The starting design is a nanobody against a bacterial DUF5678 domain-containing protein. It lies along a target helix, with its CDR3 loop reaching onto the neighboring strand and a second helix. All structures and binding outcomes here are computed predictions and have not been measured.

Target: MNKQELFEKNLVLTTEFSRYVLEHPEVAKRIPKDAVVVILPEYDQELAEENLKIAKARREKDQPLVLVKVEKLAPVRKSRLVRPKVEIASV

Starting nanobody: EVQLVESGGGLVQPGGSLRLSCAASGFTISSYYMSWVRQAPGKGLEWVSYIDPDNGNTNYADSVKGRFTISRDNSKNTLYLQMNSLRAEDTASYYCARIDNPVLLEIVWGQGTLVTVSS

Predicted structure:
Amino acid sequence: MNKQELFEKNLVLTTEFSRYVLEHPEVAKRIPKDAVVVILPEYDQELAEENLKIAKARREKDQPLVLVKVEKLAPVRKSRLVRPKVEIASV
Amino acid sequence: EVQLVESGGGLVQPGGSLRLSCAASGFTISSYYMSWVRQAPGKGLEWVSYIDPDNGNTNYADSVKGRFTISRDNSKNTLYLQMNSLRAEDTASYYCARIDNPVLLEIVWGQGTLVTVSS
């Protein structure tokens, strides 16, 4: 996956997650302050693996790691994230 | 101290044109991925365009390709979006964004400027 593809795919995911949180404010309450948040698209394993690697390299000691696992994207009408699983990774 | 201030939004008829401006302060825009992102009323955010700082290449979403042009004036530290052949579906709040790391949701947002395309 080249740099442009990585950037654009994650720009889509990041914007869709921001929309999802606006529609589901309870998700924001589950994200610890100062957490590293990373989106893992299960439908694109290469992207998910690259994203996770970047997040782990960036994470500091004791910093929470929040995984937003996305099974698929819905058609463009609302947030395209379909029932994402938001998990705090073990410290 | 890092700020992004958008301007140039307004009401325009279909087929018309607008140019949006984003004045940046606290950093040098040529060193960062700079992007326009829009949000239509009641809709999700949609990235519109961005400039790659490493090579200066511009990229566009398919929905605006051929109609919108992103550019920057490094001497004024200002990002622009030229919007031509505007359509009703282009109605949105347009945000200037500095994308530090889209993988980790590290984005600096402006306040947005409203563009309404209506006859």
């Amino acid at each position: 996956m080249n740099k442009q593809e990585l950037f654009e795919k994650n720009l889509v995911l990041t914007t869709e997650f921001s929309r999802y949180v606006l529609e589901h404010p309870e998700v924001a309450k589950r994200i610890p302050k100062d957490a590293v948040v990373v989106i893992l698209p299960e439908y694109d394993q290469e992207l998910a693996e690259e994203n996770l690697k970047i997040a782990k390299a960036r994470r500091e000691k004791d910093q929470p790691l929040v995984l937003v696992k996305v099974e698929k994207l819905a058609p463009v009408r609302k947030s395209r994230l379909v029932r994402p699983k938001v998990e705090i990774a073990s410290v | 101290e890092v700020q992004l201030v958008e301007s140039g939004g307004g009401l325009v008829q279909p087929g018309g044109s607008l140019r949006l401006s984003c004045a940046a302060s606290g950093f040098t825009i040529s060193s960062y991925y700079m992007s326009w992102v829009r949000q239509a009323p009641g809709k999700g955010l949609e990235w519109v365009s961005y400039i790659d700082p490493d090579n200066g290449n511009t990229n566009y979403a398919d929905s605006v390709k051929g109609r919108f042009t992103i550019s920057r004036d490094n001497s004024k530290n200002t990002l622009y979006l030229q919007m031509n052949s505007l359509r009703a579906e282009d109605t949105a709040s347009y945000y200037c964004a500095r994308i530090d790391n889209p993988v980790l949701l590290e984005i600096v947002w402006g306040q947005g400027t409203l563009v309404t395309v209506s006859s």

Numbering runs sequentially along each chain, without an antibody numbering scheme. The binder's Y33, W47, Y50 and I99 gather around target F7, E8 and L11, while its V37 and L45 meet target T15. CDR3 residues P102 to I107 form a mostly nonpolar stretch, within which E106 makes a salt bridge to target R58. Every swap below is in the binder and is compared with the best design so far.

## Position 105

What does L to I at position 105 do? The variant ranks about the same and is not kept. Isoleucine touches target T14, F17, V37 and I39 just as leucine does, so this mostly hydrophobic patch seems to accept either branching pattern.

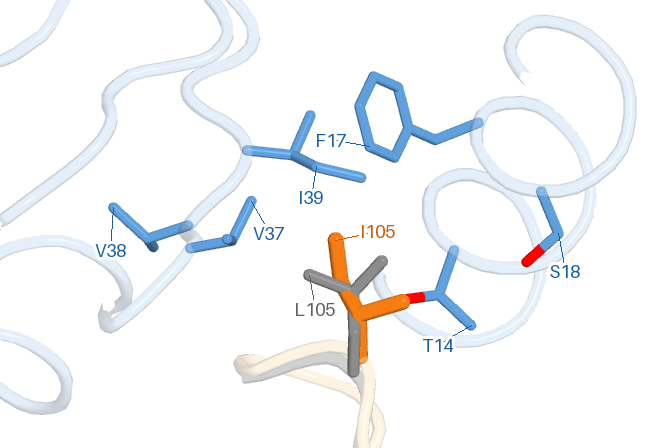
L to I at 105 beside target T14, F17, S18 and V37 to I39, with the old side chain gray, the new one orange and target residues blue. Here and below, any dashes link polar atoms that lie close in one sampled model; the text follows the consensus of the predictions, so the two can differ.

## Position 99

How does I to V at position 99 fare? The calculation has no clear preference, so I99 stays. The shorter valine holds target F7 but no longer reaches L11, and the binder's K43 loses its backbone hydrogen bond to target R19. Neither contact appears essential.

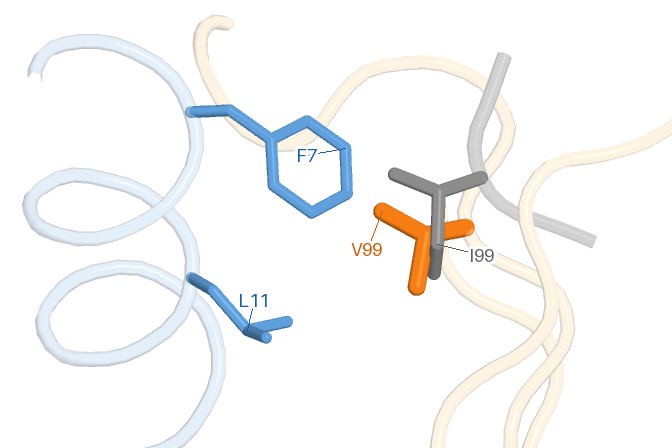
I to V at 99, with target F7 and L11.

## Positions 50 and 107

What follows from Y to N at position 50 with I to V at position 107? The ranking is essentially unchanged, and neither swap is kept. Asparagine gives up tyrosine's contacts with target F7 and E8, including the hydrogen bond to E8, while valine still meets target T14. The binder's Y33 and W47 let go of target F7 and L11 respectively, but W47 picks up F7, and binder V37 and P102 pick up L11. This rearrangement may offset the losses.

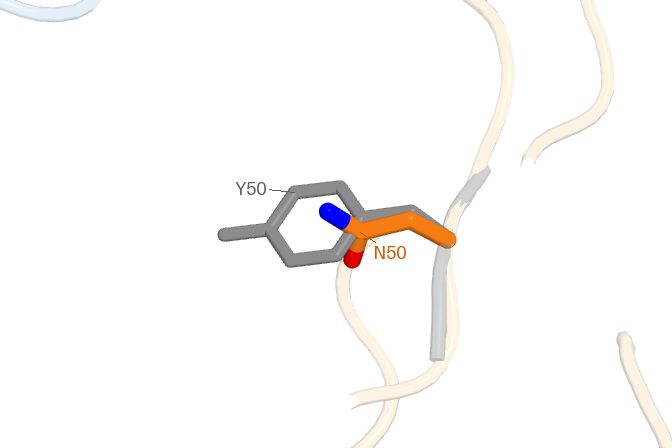
Y to N at 50, with the old binder overlaid on the new pose and no target residue near enough to draw.

## Position 103

What about V to W at position 103? It underperforms in silico. Valine sits among target N10, N51 and I54, whereas the tryptophan variant cannot be placed reliably. The large ring may not fit between the two helices.

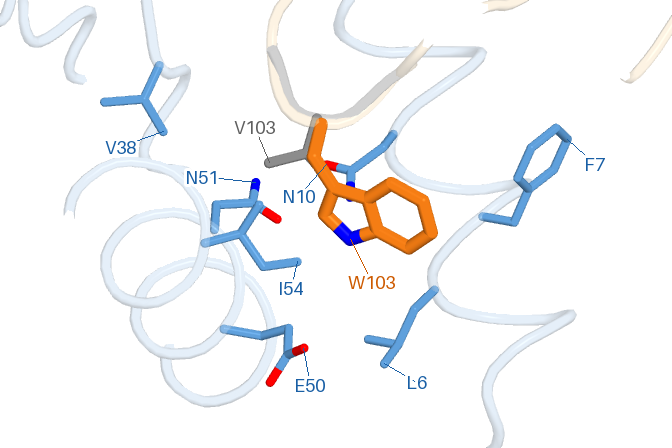
V to W at 103, near target N10, N51 and I54.

## Position 104

How does L to G at position 104 compare? The modelled interaction gets weaker. Leucine nestles against target V38, I54, A55 and R58, but glycine only grazes target V37. Neighboring binder residues lose contacts with target N10 and T14, despite a new one between binder W109 and target S18. Leucine probably helps seat the whole loop.

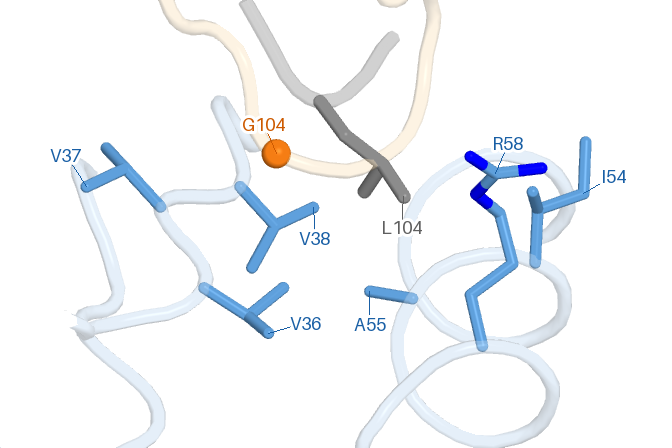
L to G at 104, with target V36 to V38, I54, A55 and R58.

## Position 102

What is the effect of P to T at position 102? It is disfavored by the calculation. Proline rests against target F7 and N10, with a backbone hydrogen bond to T14, and the threonine variant's placement is uncertain. Proline's ring restricts the backbone, which may hold CDR3 in a suitable shape.

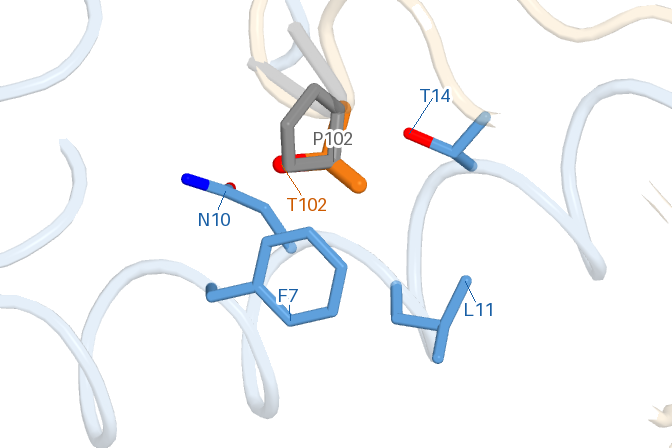
P to T at 102, with target F7, N10, L11 and T14.

## Positions 105 and 107

What if L to I at position 105 comes with I to T at position 107? The pair ranks lower. The original residues both touch target T14, and the variant yields no dependable binding arrangement. Since isoleucine at 105 is neutral alone, suspicion falls on the more polar threonine, or on the combination.

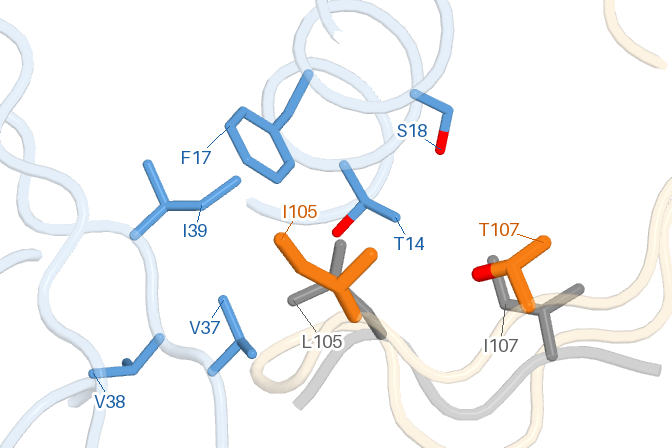
L to I at 105 and I to T at 107, with target T14, F17, S18 and V37 to I39.

## Position 104

How is L to E at position 104 judged? It is computed to be strongly unfavorable, and the variant's position on the target is unresolved. Although target R58 is nearby, leucine also contacts the nonpolar V38, I54 and A55. Burying a carboxylate there would likely cost more than a salt bridge could repay.

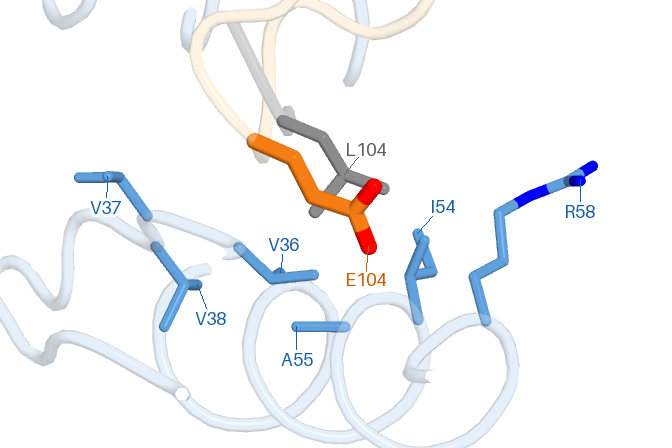
L to E at 104, amid target V38, I54, A55 and R58.

## Positions 50 and 59

Where do Y to T at position 50 and N to R at position 59 lead? This variant underperforms in silico. Tyrosine's contacts with target F7 and E8 and asparagine's hydrogen bond to target Q4 are at stake, but no trustworthy pose shows what replaces them. Neither swap can be singled out.

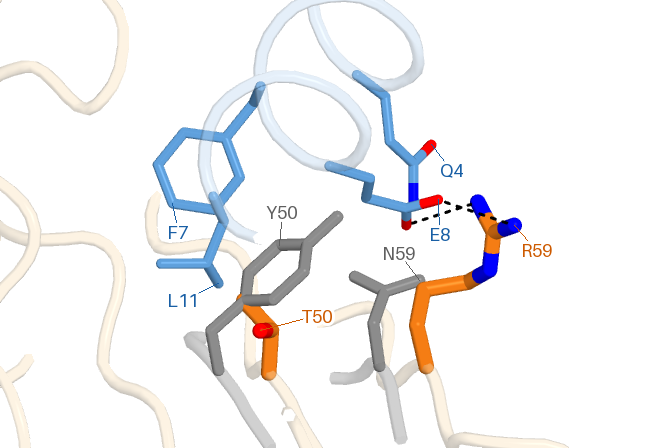
Y to T at 50 and N to R at 59, with target Q4, F7, E8 and L11.

## Positions 52 and 105

What comes of D to T at position 52 with L to W at position 105? The variant is favored by the calculation and becomes the best design so far. Tryptophan keeps target T14, F17 and V37, gives up I39, and reaches S18, V21 and I31, hydrogen bonding to S18. Its broad ring and NH group seem suited to a nonpolar patch edged by serine.

Aspartate at 52 only brushes target K3, and threonine makes no lasting contact. The binder also loses D54's salt bridge to target K3 and P102's hydrogen bond to target T14. This variant alone cannot divide the credit between the swaps.

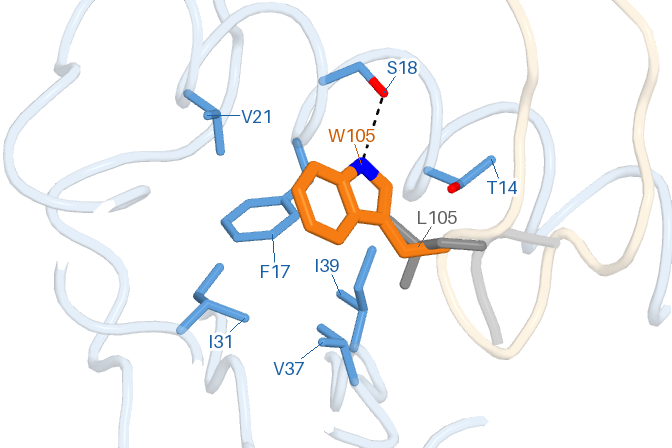
L to W at 105, with target T14, F17, S18, V21, I31, V37 and I39.

## Positions 99 and 103

How do I to R at position 99 and V to E at position 103 perform? They rank far lower. Arginine trades target F7 and L11 for hydrogen bonds to T14 and T15, and glutamate retains only target I54. Binder W105 gains a backbone hydrogen bond to target V37, but P102 loses target N10 and I107 loses target T14. The new polar bonds apparently cannot replace the close packing, though either swap could be responsible.

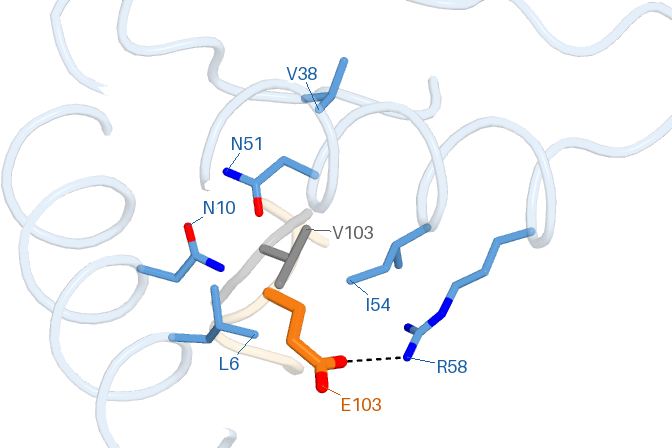
V to E at 103, near target N10, N51, I54 and R58.

## Positions 33 and 103

What happens with Y to V at position 33 and V to R at position 103? The pair is heavily disfavored by the calculation, with no reliable pose. It removes an aromatic partner of target F7 and puts a long, charged chain where valine meets target N10, N51 and I54. Crowding at 103 would fit the earlier variants, but the swaps are not separated.

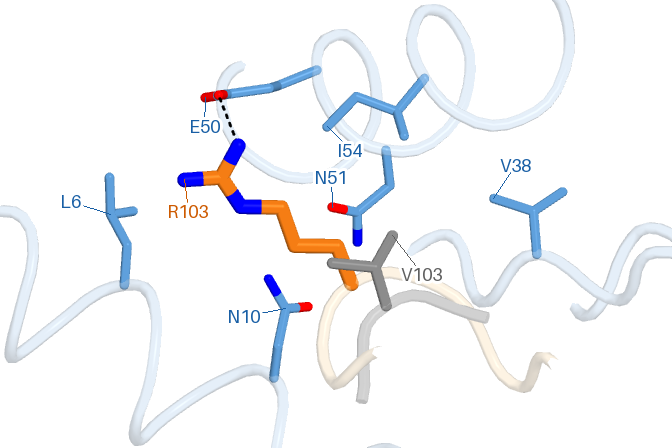
V to R at 103, near target N10, E50, N51 and I54.

## Position 105

What does W to L at position 105 do, with T52 still present? The modelled interaction gets much weaker. Leucine regains target I39, and binder P102 recovers its hydrogen bond to target T14, but the contacts with target S18, V21 and I31 disappear. This isolates tryptophan and points to it as the source of the earlier gain.

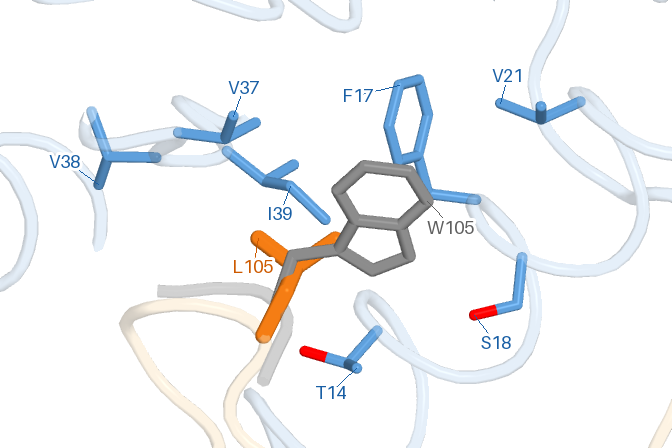
W to L at 105, with target T14, F17, S18, V21 and V37 to I39.

## Position 105

And W to D at position 105? It underperforms by a wide margin in silico. Aspartate hydrogen bonds to target T14 and touches F17, but abandons S18, V21, I31 and V37. A short, charged side chain seems a poor cover for this greasy surface.

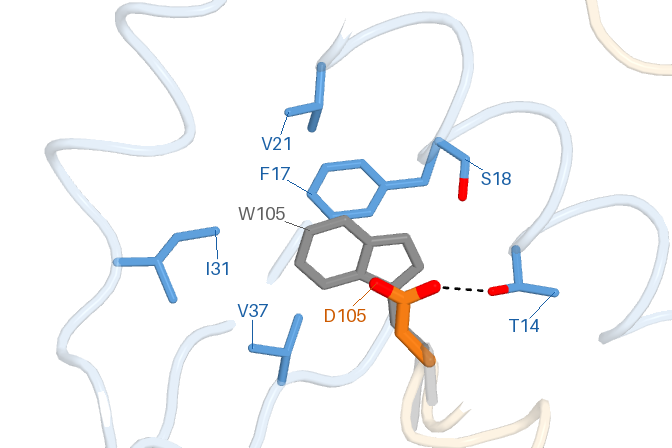
W to D at 105, with target T14, F17, S18, V21, I31 and V37.

## Position 35

How does S to A at position 35 turn out? It outperforms in silico and is carried forward in the best design so far. Serine only skims target L11, and alanine has no persistent target contact, so the contacts do not explain the gain. Removing a hydroxyl from nonpolar surroundings might help.

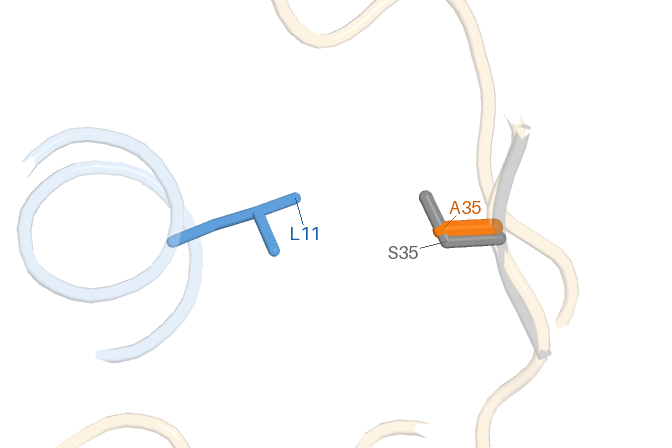
S to A at 35, with target L11.

## Positions 102 and 107

What of P to L at position 102 with I to M at position 107? Together they are computed to be very unfavorable. Proline's contacts with target F7 and N10 and isoleucine's with target T14 give way to an uncertain pose. Both replacements are hydrophobic, so shape or flexibility may be the problem, at either position.

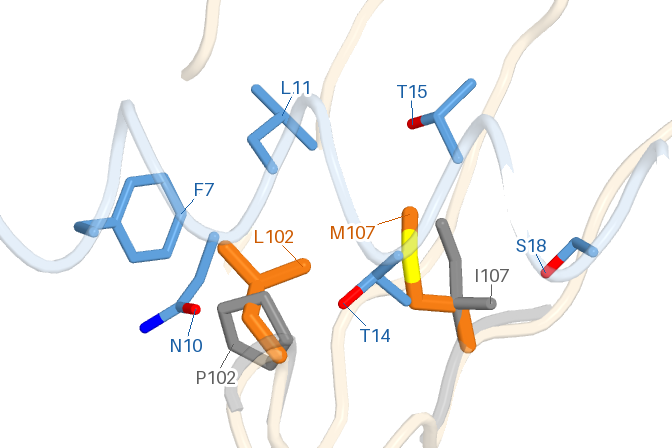
P to L at 102 and I to M at 107, near target F7, N10, L11 and T14.

## Position 50

What is the result of Y to F at position 50? The variant ranks much lower. Phenylalanine keeps target F7 and E8 and adds L11, but cannot hydrogen bond to E8, and binder V37 loses target T15. The hydroxyl may matter while a ring sits against that glutamate. The bond alone is an incomplete explanation, since the earlier asparagine variant loses it with no overall penalty.

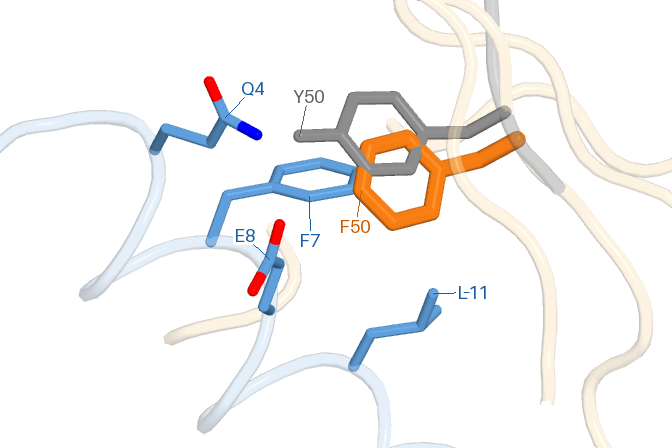
Y to F at 50, with target Q4, F7, E8 and L11.

## Position 104

How does L to F at position 104 rank? It is strongly disfavored by the calculation. Leucine now contacts target V36, V38, A55 and R58. Phenylalanine exchanges V38 for I54, and binder V37 slips off target T15. With glycine and glutamate also disfavored, the pocket seems to select for leucine's shape as well as its hydrophobicity.

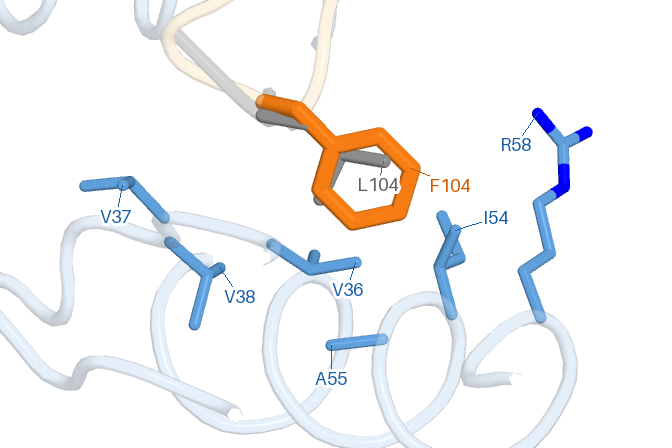
L to F at 104, with target V36 to V38, I54, A55 and R58.

## Positions 106 and 107

What do E to G at position 106 and I to L at position 107 bring? The modelled interaction weakens sharply. Glycine forfeits the salt bridge to target R58, and leucine only brushes target T14 and T15, where isoleucine rests against T14. Binder W105 gains a backbone hydrogen bond to target V37, but P102 and V103 both leave target N10. The loop appears to shift, and either swap could be the cause.

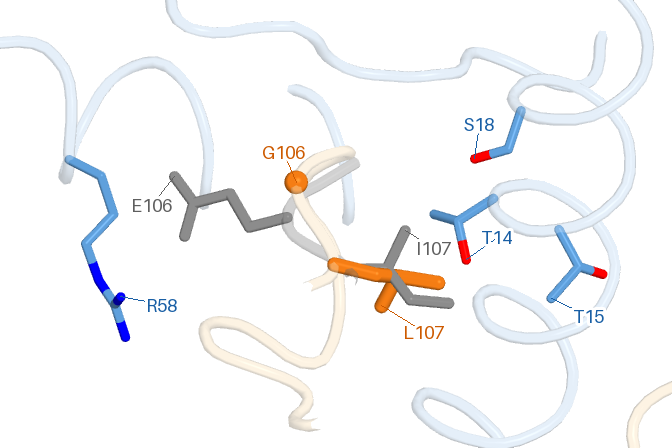
E to G at 106 and I to L at 107, with target T14, T15, S18 and R58.

## The resulting design

The overall best carries S to A at position 35, D to T at position 52 and L to W at position 105. It ranks far higher than the start, and its predicted interface is moderately confident.

Final nanobody: EVQLVESGGGLVQPGGSLRLSCAASGFTISSYYMAWVRQAPGKGLEWVSYITPDNGNTNYADSVKGRFTISRDNSKNTLYLQMNSLRAEDTASYYCARIDNPVLWEIVWGQGTLVTVSS

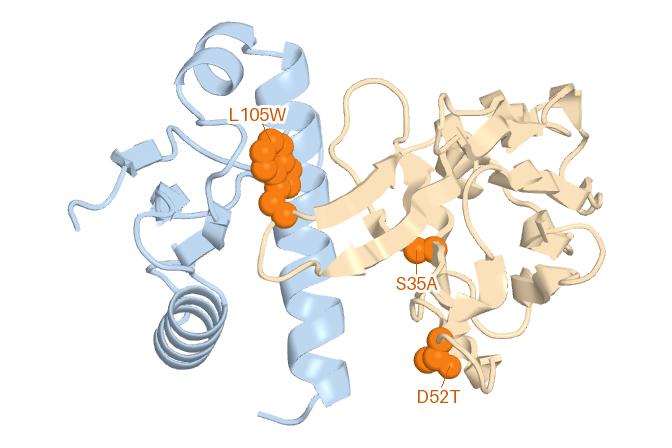
The whole final complex, with the target pale blue, the binder pale orange and the side chains that differ from the start as orange spheres.

## What this target wants

The predictions favor a closely fitted, mostly nonpolar CDR3. Tryptophan at binder position 105 covers target F17, V21, I31 and V37 and hydrogen bonds to S18, while leucine at 104 fills the pocket by target V38 and A55. Rigid proline at 102 and compact valine at 103 are preferred beside target N10. With less direct evidence, the calculations support glutamate at 106 facing target R58, and isoleucine or valine at 107 against target T14.

Around target F7, E8 and L11, they favor tyrosine over phenylalanine at binder position 50, alanine over serine at 35, and a branched nonpolar residue at 99. Threonine at 52 has no demonstrated benefit of its own. The predictions argue against charge at 104 or 105, extra bulk at 103 or 104, stripping the side chain from 104, and trading snug nonpolar contacts for scattered hydrogen bonds.